Reading the interface of a nanobody, swap by swap

The target is a helix-hairpin-helix domain-containing protein from Usitatibacter palustris, or possibly one domain of it: MDETPKELFMRTLKVEPSIAGELEAAGFTCLDEVAYVPQDELLEVANVPEAQLLELRRMARIYLLSAESGDSSGMPDV

The starting binder is a 126-residue nanobody: QVQLVESGGGLVQAGDSLRLSCAASGRTSGLLAMAWFRQAPGKEREFVAAIYLRTGSTYYADSVRGRFTISKDNAKNTVNLRMNSLKSEDTAIYYCAARQRVRGYGRYDENAYDYWGQGTQVTVSS

Modelled complex:
């Protein structure tokens, strides 16, 4: 694995370097952690609004599900 | 409130394979990841492998990559470490560990892990 956590978050979560840097500084190393750590720990990330952190969690979960299956055909938009 | 119990350790010859298992019980639904660490005599405990329980993503120390495989069995709440091509350098007490939180520590750091088993001895003779 050659990609740093900051680089990973910028690429997959489409966040600016400062927000990706805050995730890395808080010890997050992968999307699994963003997606599934307890919410209170996620919301302790400094200098990122709570609403944005919750959206990053949603994006991480969607990314992980699509990477696992790669197919959502037949489902209407929600 | 999570208990971890390792099994499968023993004495084997160099080149052999061995499979360790770690059974998790208690409040396991909140676990983020499980890992194996090992401690050789006179050395610091070191990271071996980790698996993230919701996704199956796996990570390995360089010294074991390609020889060891970590896996999970969701039906049994167990994590296994299949160790192939064992070397005398692999002799150690192997500990199962589990974490719920990041806590500012990366997955290689033993301080990242909230729960620990008692360890199981693996001895590789030449």
């Amino acid at each position: 694995m050659d990609e740093t956590p900051k680089e990973l978050f910028m690429r997959t979560l489409k966040v600016e370097p400062s927000i990706a840097g805050e995730l890395e500084a808080a010890g997050f190393t992968c999307l699994d952690e963003v997606a599934y750590v307890p919410q209170d720990e996620l919301l302790e990330v400094a200098n990122v609004p709570e609403a944005q952190l919750l959206e990053l969690r949603r994006m991480a979960r969607i990314y992980l599900l699509s990477a696992e299956s790669g197919d959502s055909s037949g489902m209407p938009d929600v | 409130q999570v208990q971890l119990v390792e099994s499968g350790g023993g004495l084997v010859q160099a080149g052999d394979s061995l499979r360790l298992s770690c059974a998790a019980s208690g409040r396991t639904s909140g676990l983020l990841a499980m890992a194996w660490f090992r401690q050789a005599p006179g050395k610091e405990r070191e990271f071996v492998a980790a698996i993230y329980l919701r996704t199956g993503s796996t990570y390995y120390a360089d010294s074991v990559r390609g020889r060891f495989t970590i896996s999970k069995d969701n039906a049994k709440n167990t994590v296994n470490l299949r160790m192939n091509s064992l070397k005398s350098e692999d002799t150690a007490i192997y500990y199962c560990a589990a974490r719920q939180r990041v806590r500012g520590y990366g997955r290689y750091d033993e301080n990242a892990y909230d729960y620990w088993g008692q360890g199981t001895q693996v001895t590789v003779s030449s």

The site combines acidic helical residues on the target (D32, E33, D40 and E41) with the nonpolar surfaces of Y36, V37 and P38 and the stretch from A26 to C30. The nanobody meets it with its binding loops, CDR1, CDR2 and CDR3. Numbering runs sequentially along each chain and follows no antibody scheme.

All structures and binding outcomes here are computed, and none has been measured. Each candidate carries one or more swaps in the parent, meaning the best binder design so far.

If L32E and R101F are made together, does predicted binding suffer?

Prediction: Yes, severely. In the parent, L32 of CDR1 rests against target E33, Y36 and V37, while R101 of CDR3 lies along target P38 and E41 and forms a salt bridge with D40. The candidate has no reliable pose. Adding a negative charge and removing a positive one could each be costly on this acidic surface.

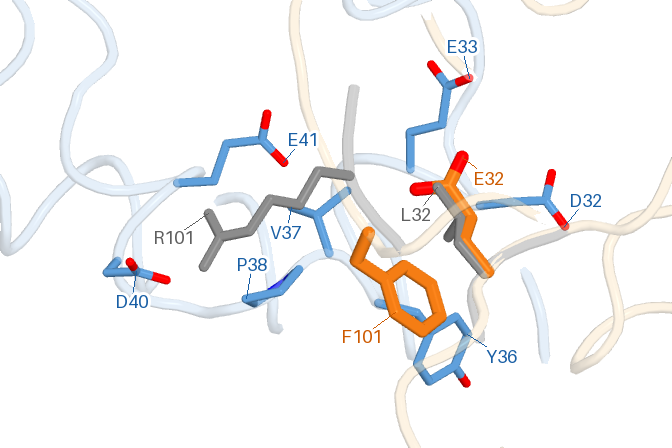
L32E and R101F are overlaid on the parent's pose, with old side chains gray, new ones orange and target residues, including E33, Y36 and D40, blue. In every panel, a dashed line is a polar contact in that particular model; some don't hold up in repeat predictions, and the text doesn't count them.

In which direction do L32E and G104Y shift predicted affinity?

Prediction: Steeply downward. The parent's G104, in CDR3, makes a backbone-to-backbone hydrogen bond with target A26, a close approach that may leave no room for a ring. The candidate cannot be placed with confidence, and with L32E also present, neither swap can be singled out.

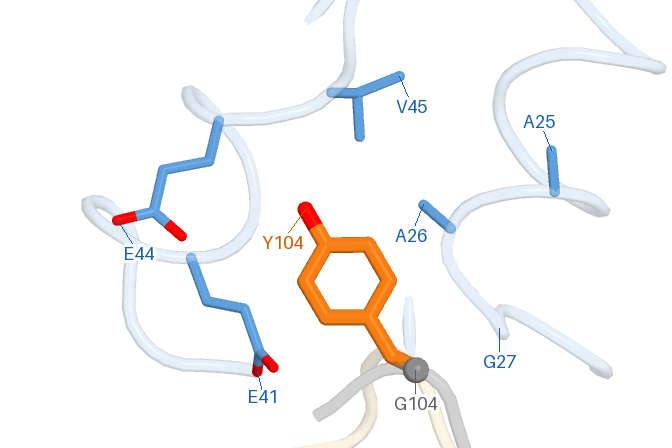
G104Y is overlaid on the parent's pose near target A26, G27 and E41.

Is modelled binding preserved, improved or reduced following G104W alone?

Prediction: Greatly reduced, with no dependable pose. This swap isolates binder position 104. Glycine's small size or backbone flexibility probably lets the loop reach target A26 in a way that tryptophan cannot.

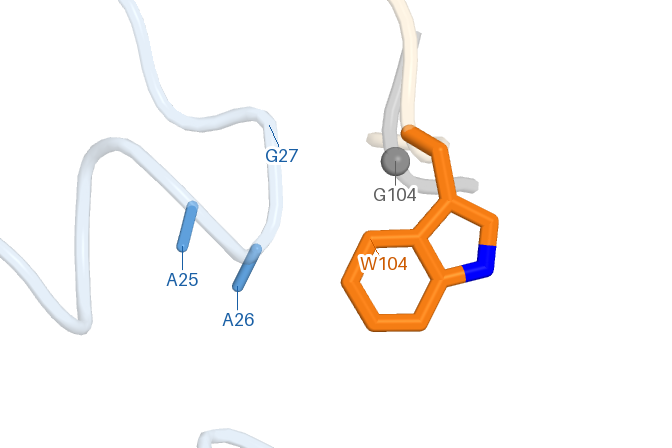
G104W is shown with target A25, A26 and G27.

Consider R101K. Does it raise, lower or preserve predicted binding?

Prediction: It lowers it sharply. Lysine keeps the positive charge, yet no convincing complex emerges. Arginine's longer reach and flat guanidinium group may be needed to pair with target D40 while lying against P38 and E41.

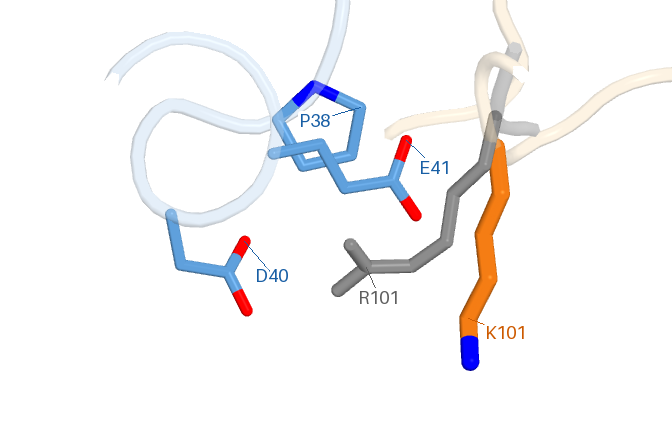
R101K is shown with target P38, D40 and E41.

Is the candidate with Y52F and Y59Q expected to be a stronger binder than the parent, or a weaker one?

Prediction: A much weaker one. In the parent's CDR2, Y52 sits against target C30, D32 and E33 and hydrogen-bonds to E33, while Y59 only grazes target C30 and D32. Phenylalanine lacks the hydroxyl for that bond, a plausible cause, but the pose is uncertain and losing the ring at 59 may also matter.

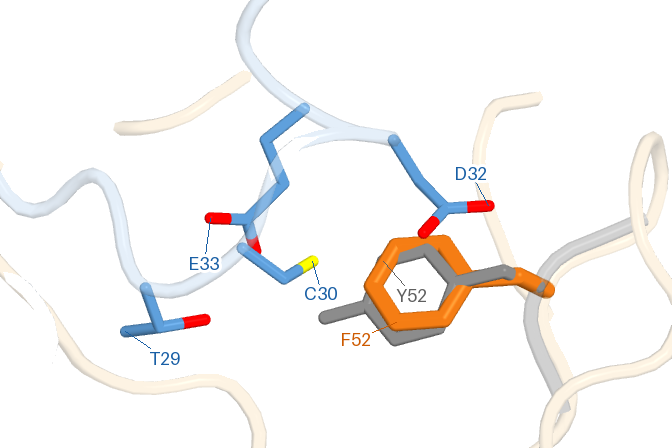
Y52F is shown with target C30, D32 and E33.

If S57N is made, does predicted binding suffer?

Prediction: No, it improves. S57 of CDR2 hydrogen-bonds to target D32, and asparagine keeps that bond while also packing against the same residue. Its larger, neutral amide seems to fill the space better. This candidate becomes the parent.

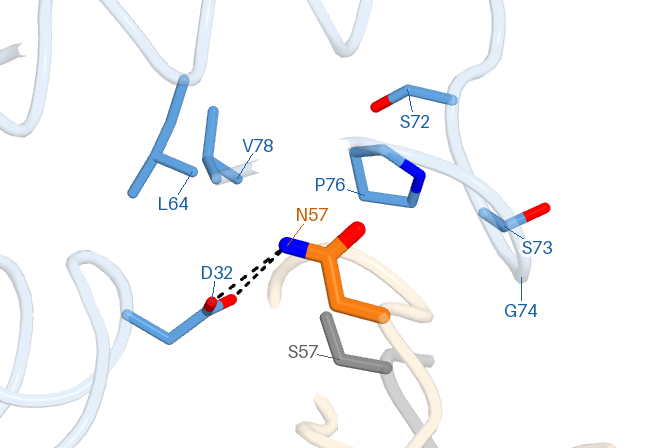
S57N is shown with target D32, L64 and V78.

Which way do V102A and Y105R, both in CDR3, move affinity?

Prediction: Downward; affinity likely drops. Binder V102 nestles against target G27, F28 and E33. Alanine loses that packing but keeps the backbone hydrogen bond to target E41. Either residue at 105 only brushes target G27. Elsewhere, binder R101 gains a salt bridge with target E41, and binder G104 loses its bond to target A26. The losses apparently outweigh the gain.

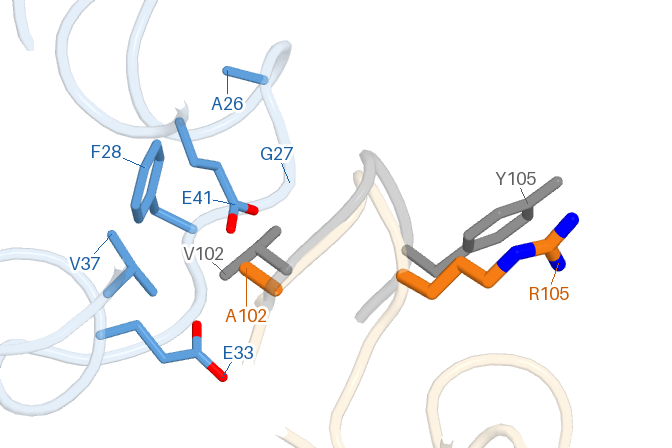
V102A and Y105R are shown with target G27, F28, E33 and E41.

Following N57V and D114E, is modelled binding preserved, improved or reduced?

Prediction: Greatly reduced. Valine cannot supply asparagine's side-chain hydrogen bond and scarcely reaches target D32, and the binder shifts its pose. Position 114, in CDR3, has no lasting target contact before or after, which makes N57V the likelier cause, though it is not tested alone.

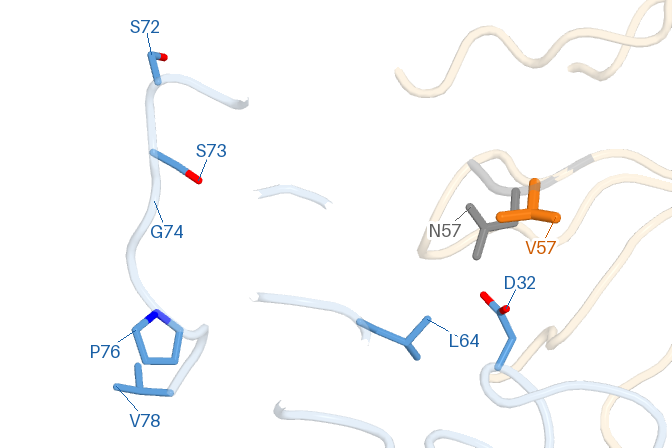
N57V is shown with target D32, L64 and V78.

Consider L32I with V102S. Does the pair raise, lower or preserve predicted binding?

Prediction: It lowers it severely, leaving no trustworthy pose. Isoleucine changes the shape presented to target Y36 and V37, and serine puts a small polar group where valine meets target G27 and F28. Either could spoil a close nonpolar fit.

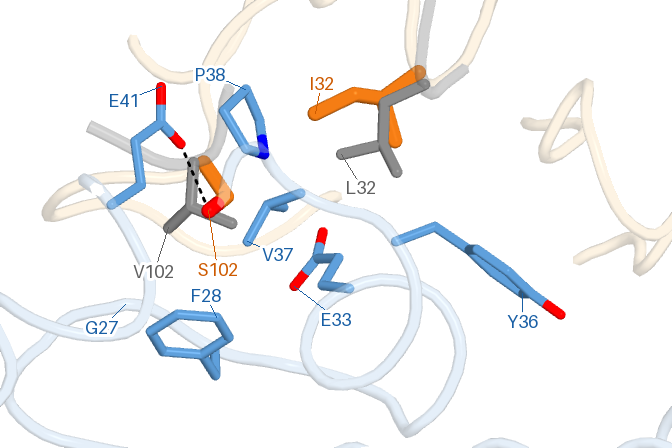
L32I and V102S are shown with target F28, E33, Y36 and V37.

Which better describes the modelled candidate with Y52H and T55R: a stronger binder than the parent, or a weaker one?

Prediction: A far weaker one. The parent's T55, in CDR2, hydrogen-bonds to target D32 and lies against D32 and L64. Arginine may be too bulky there despite its complementary charge, and histidine at 52 may fail to reach target E33 as tyrosine does. Without a settled pose, both remain guesses.

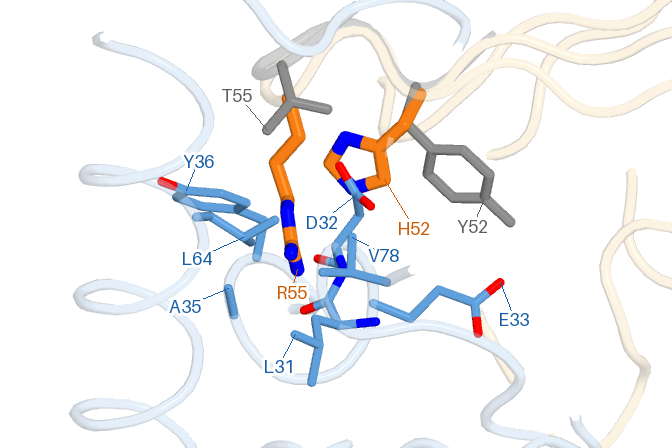
Y52H and T55R are overlaid on the parent's pose near target D32, E33 and L64.

If R107K is made in CDR3, does predicted binding suffer?

Prediction: No, it improves. Arginine hydrogen-bonds to target T29 and also to its backbone; lysine keeps the former bond and gives up the latter. These contacts do not explain the gain. R107K joins S57N in the parent.

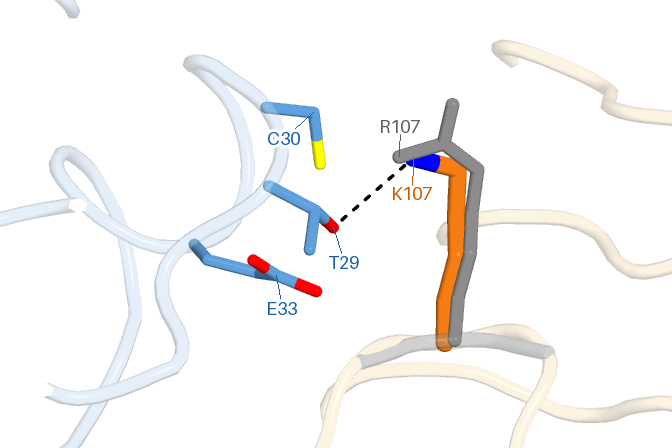
R107K is shown with target T29, C30 and E33.

In which direction do R54Y and N57E shift affinity?

Prediction: Downward; affinity likely drops a long way. Tyrosine at CDR2 position 54 leans on target Y36, as arginine does. Glutamate at 57, however, loses the hydrogen bond and nearly all contact with target D32. Repulsion between the carboxylates is a reasonable inference, and removing the positive charge at 54 may add to the cost.

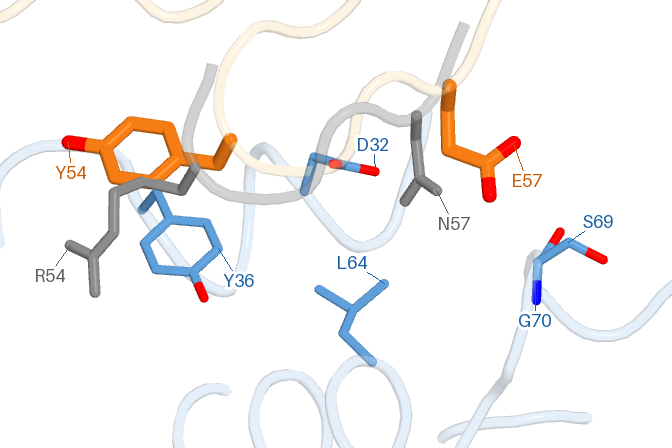
R54Y and N57E are shown with target D32, Y36 and L64.

Is modelled binding preserved, improved or reduced following K107I?

Prediction: Greatly reduced, and the binder's placement becomes uncertain. Isoleucine's side chain cannot replace lysine's hydrogen bond to target T29. Since both arginine and lysine support a complex, this position appears to need a long, positively charged donor.

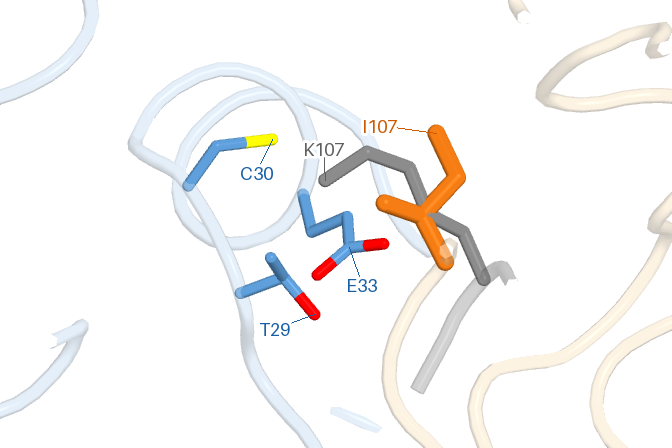
K107I is shown with target T29, C30 and E33.

Consider Y52R. Does it raise, lower or preserve predicted binding?

Prediction: It lowers it drastically. Arginine might seem a natural partner for target D32 and E33, but no reliable pose results. Charge apparently cannot stand in for tyrosine's ring against target C30, D32 and E33 and its hydrogen bond to E33.

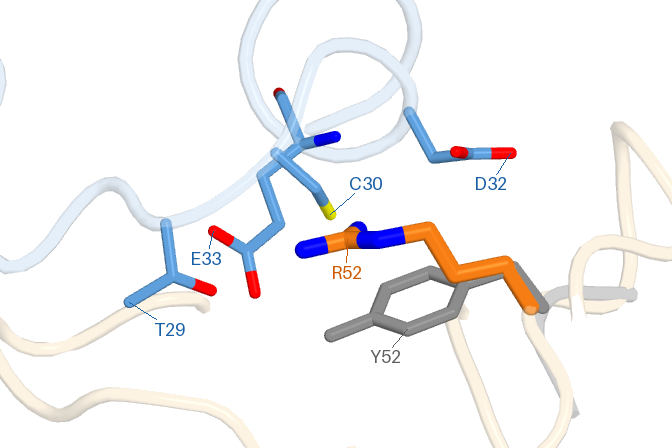
Y52R is overlaid on the parent's pose near target C30, D32 and E33.

With Y59F and Q100R, is the candidate expected to bind more strongly than the parent, or more weakly?

Prediction: More strongly. Binder F59 settles against target C30, which tyrosine only skims, perhaps because the ring fits better without its hydroxyl. Position 100, in CDR3, stays at the fringe of target P38, though its new charge may suit the acidic site. Binder T55 also trades packing on target D32 for Y36, and binder K107 gains a bond to the backbone of target T29. The credit cannot be divided, and both swaps enter the parent.

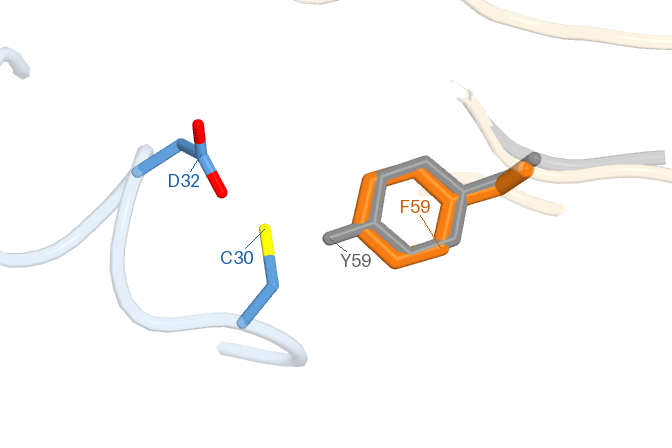
Y59F is shown with target C30 and D32.

If L32E is made alone in this parent, does predicted binding suffer?

Prediction: Yes, severely, and no credible pose remains. The swap is therefore damaging without a partner. Glutamate probably fails because it brings a negative charge beside target E33 and removes leucine's nonpolar contact with target Y36 and V37.

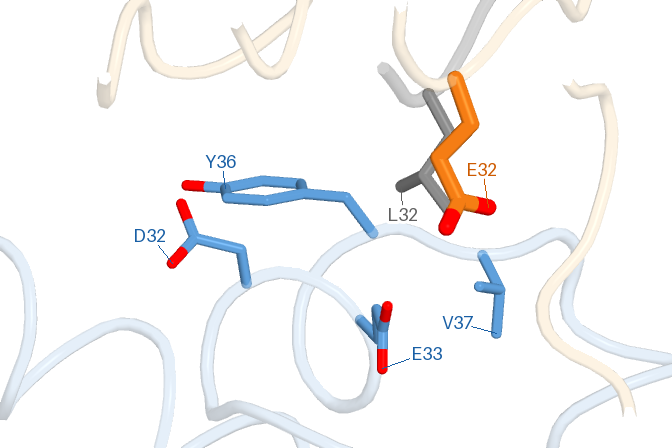
L32E is shown with target E33, Y36 and V37.

Which way does K107I move predicted affinity now that the parent carries F59 and R100?

Prediction: Steeply downward. Lysine here bonds to both target T29 and its backbone, and isoleucine again leaves the complex poorly defined. The apparent need for a donor holds in both parents.

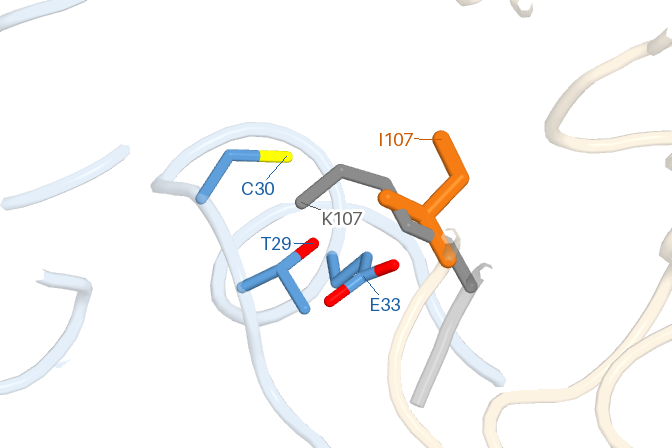
K107I is shown beside target T29, C30 and E33.

Is modelled binding preserved, improved or reduced following G106S and A112G in CDR3?

Prediction: Improved. Serine at 106, like glycine, only brushes target G27 and T29, and position 112 has no steady contact either way. Binder L32 even loses its packing against target E33. The contacts offer no explanation, although a change in the loop's preferred shape is possible. Both swaps are kept.

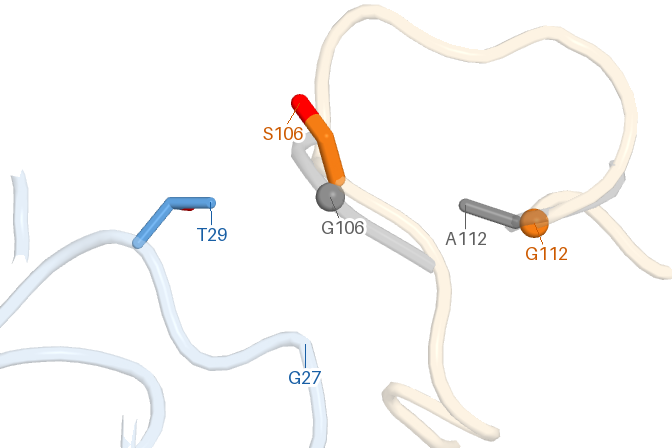
G106S and A112G are shown with target G27 and T29.

The best design overall carries S57N, Y59F, Q100R, G106S, R107K and A112G. Its interface is modelled with confidence, and it is predicted to bind far better than the starting nanobody.

Its sequence is: QVQLVESGGGLVQAGDSLRLSCAASGRTSGLLAMAWFRQAPGKEREFVAAIYLRTGNTFYADSVRGRFTISKDNAKNTVNLRMNSLKSEDTAIYYCAARRRVRGYSKYDENGYDYWGQGTQVTVSS

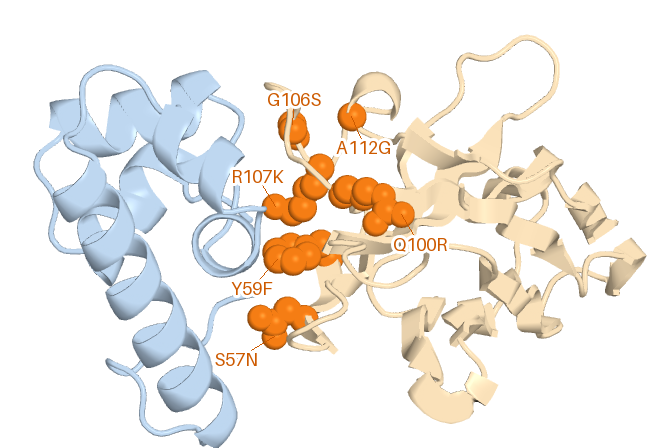
The whole final complex is shown with the target pale blue, the binder pale orange and the side chains that differ from the start as orange spheres.

What, then, does this target want from a binder? Around target D32 and E33, the predictions favor well-fitted hydrogen-bond donors: tyrosine at binder position 52, asparagine over serine at 57, and the retained threonine at 55. They favor specific positive residues too, with arginine at 101 for target D40 and lysine over arginine at 107 for target T29. Binder R99 pairs with target E33 and the backbone of binder R103 bonds to target E41, though no swap tests either.

For packing, the predictions favor leucine at binder position 32 against target Y36 and V37. On the less direct evidence of paired swaps, they also favor valine at 102 against target G27 and F28, and phenylalanine at 59, which meets target C30 and V78 in the final model. Binder R54 stays against target Y36, and glycine at 104 keeps the backbone close to target A26.

The changes to avoid, by these predictions, are acidic side chains beside target D32 and E33, large rings at binder position 104, isoleucine at 107, and replacements for binder Y52 or R101 chosen on charge alone.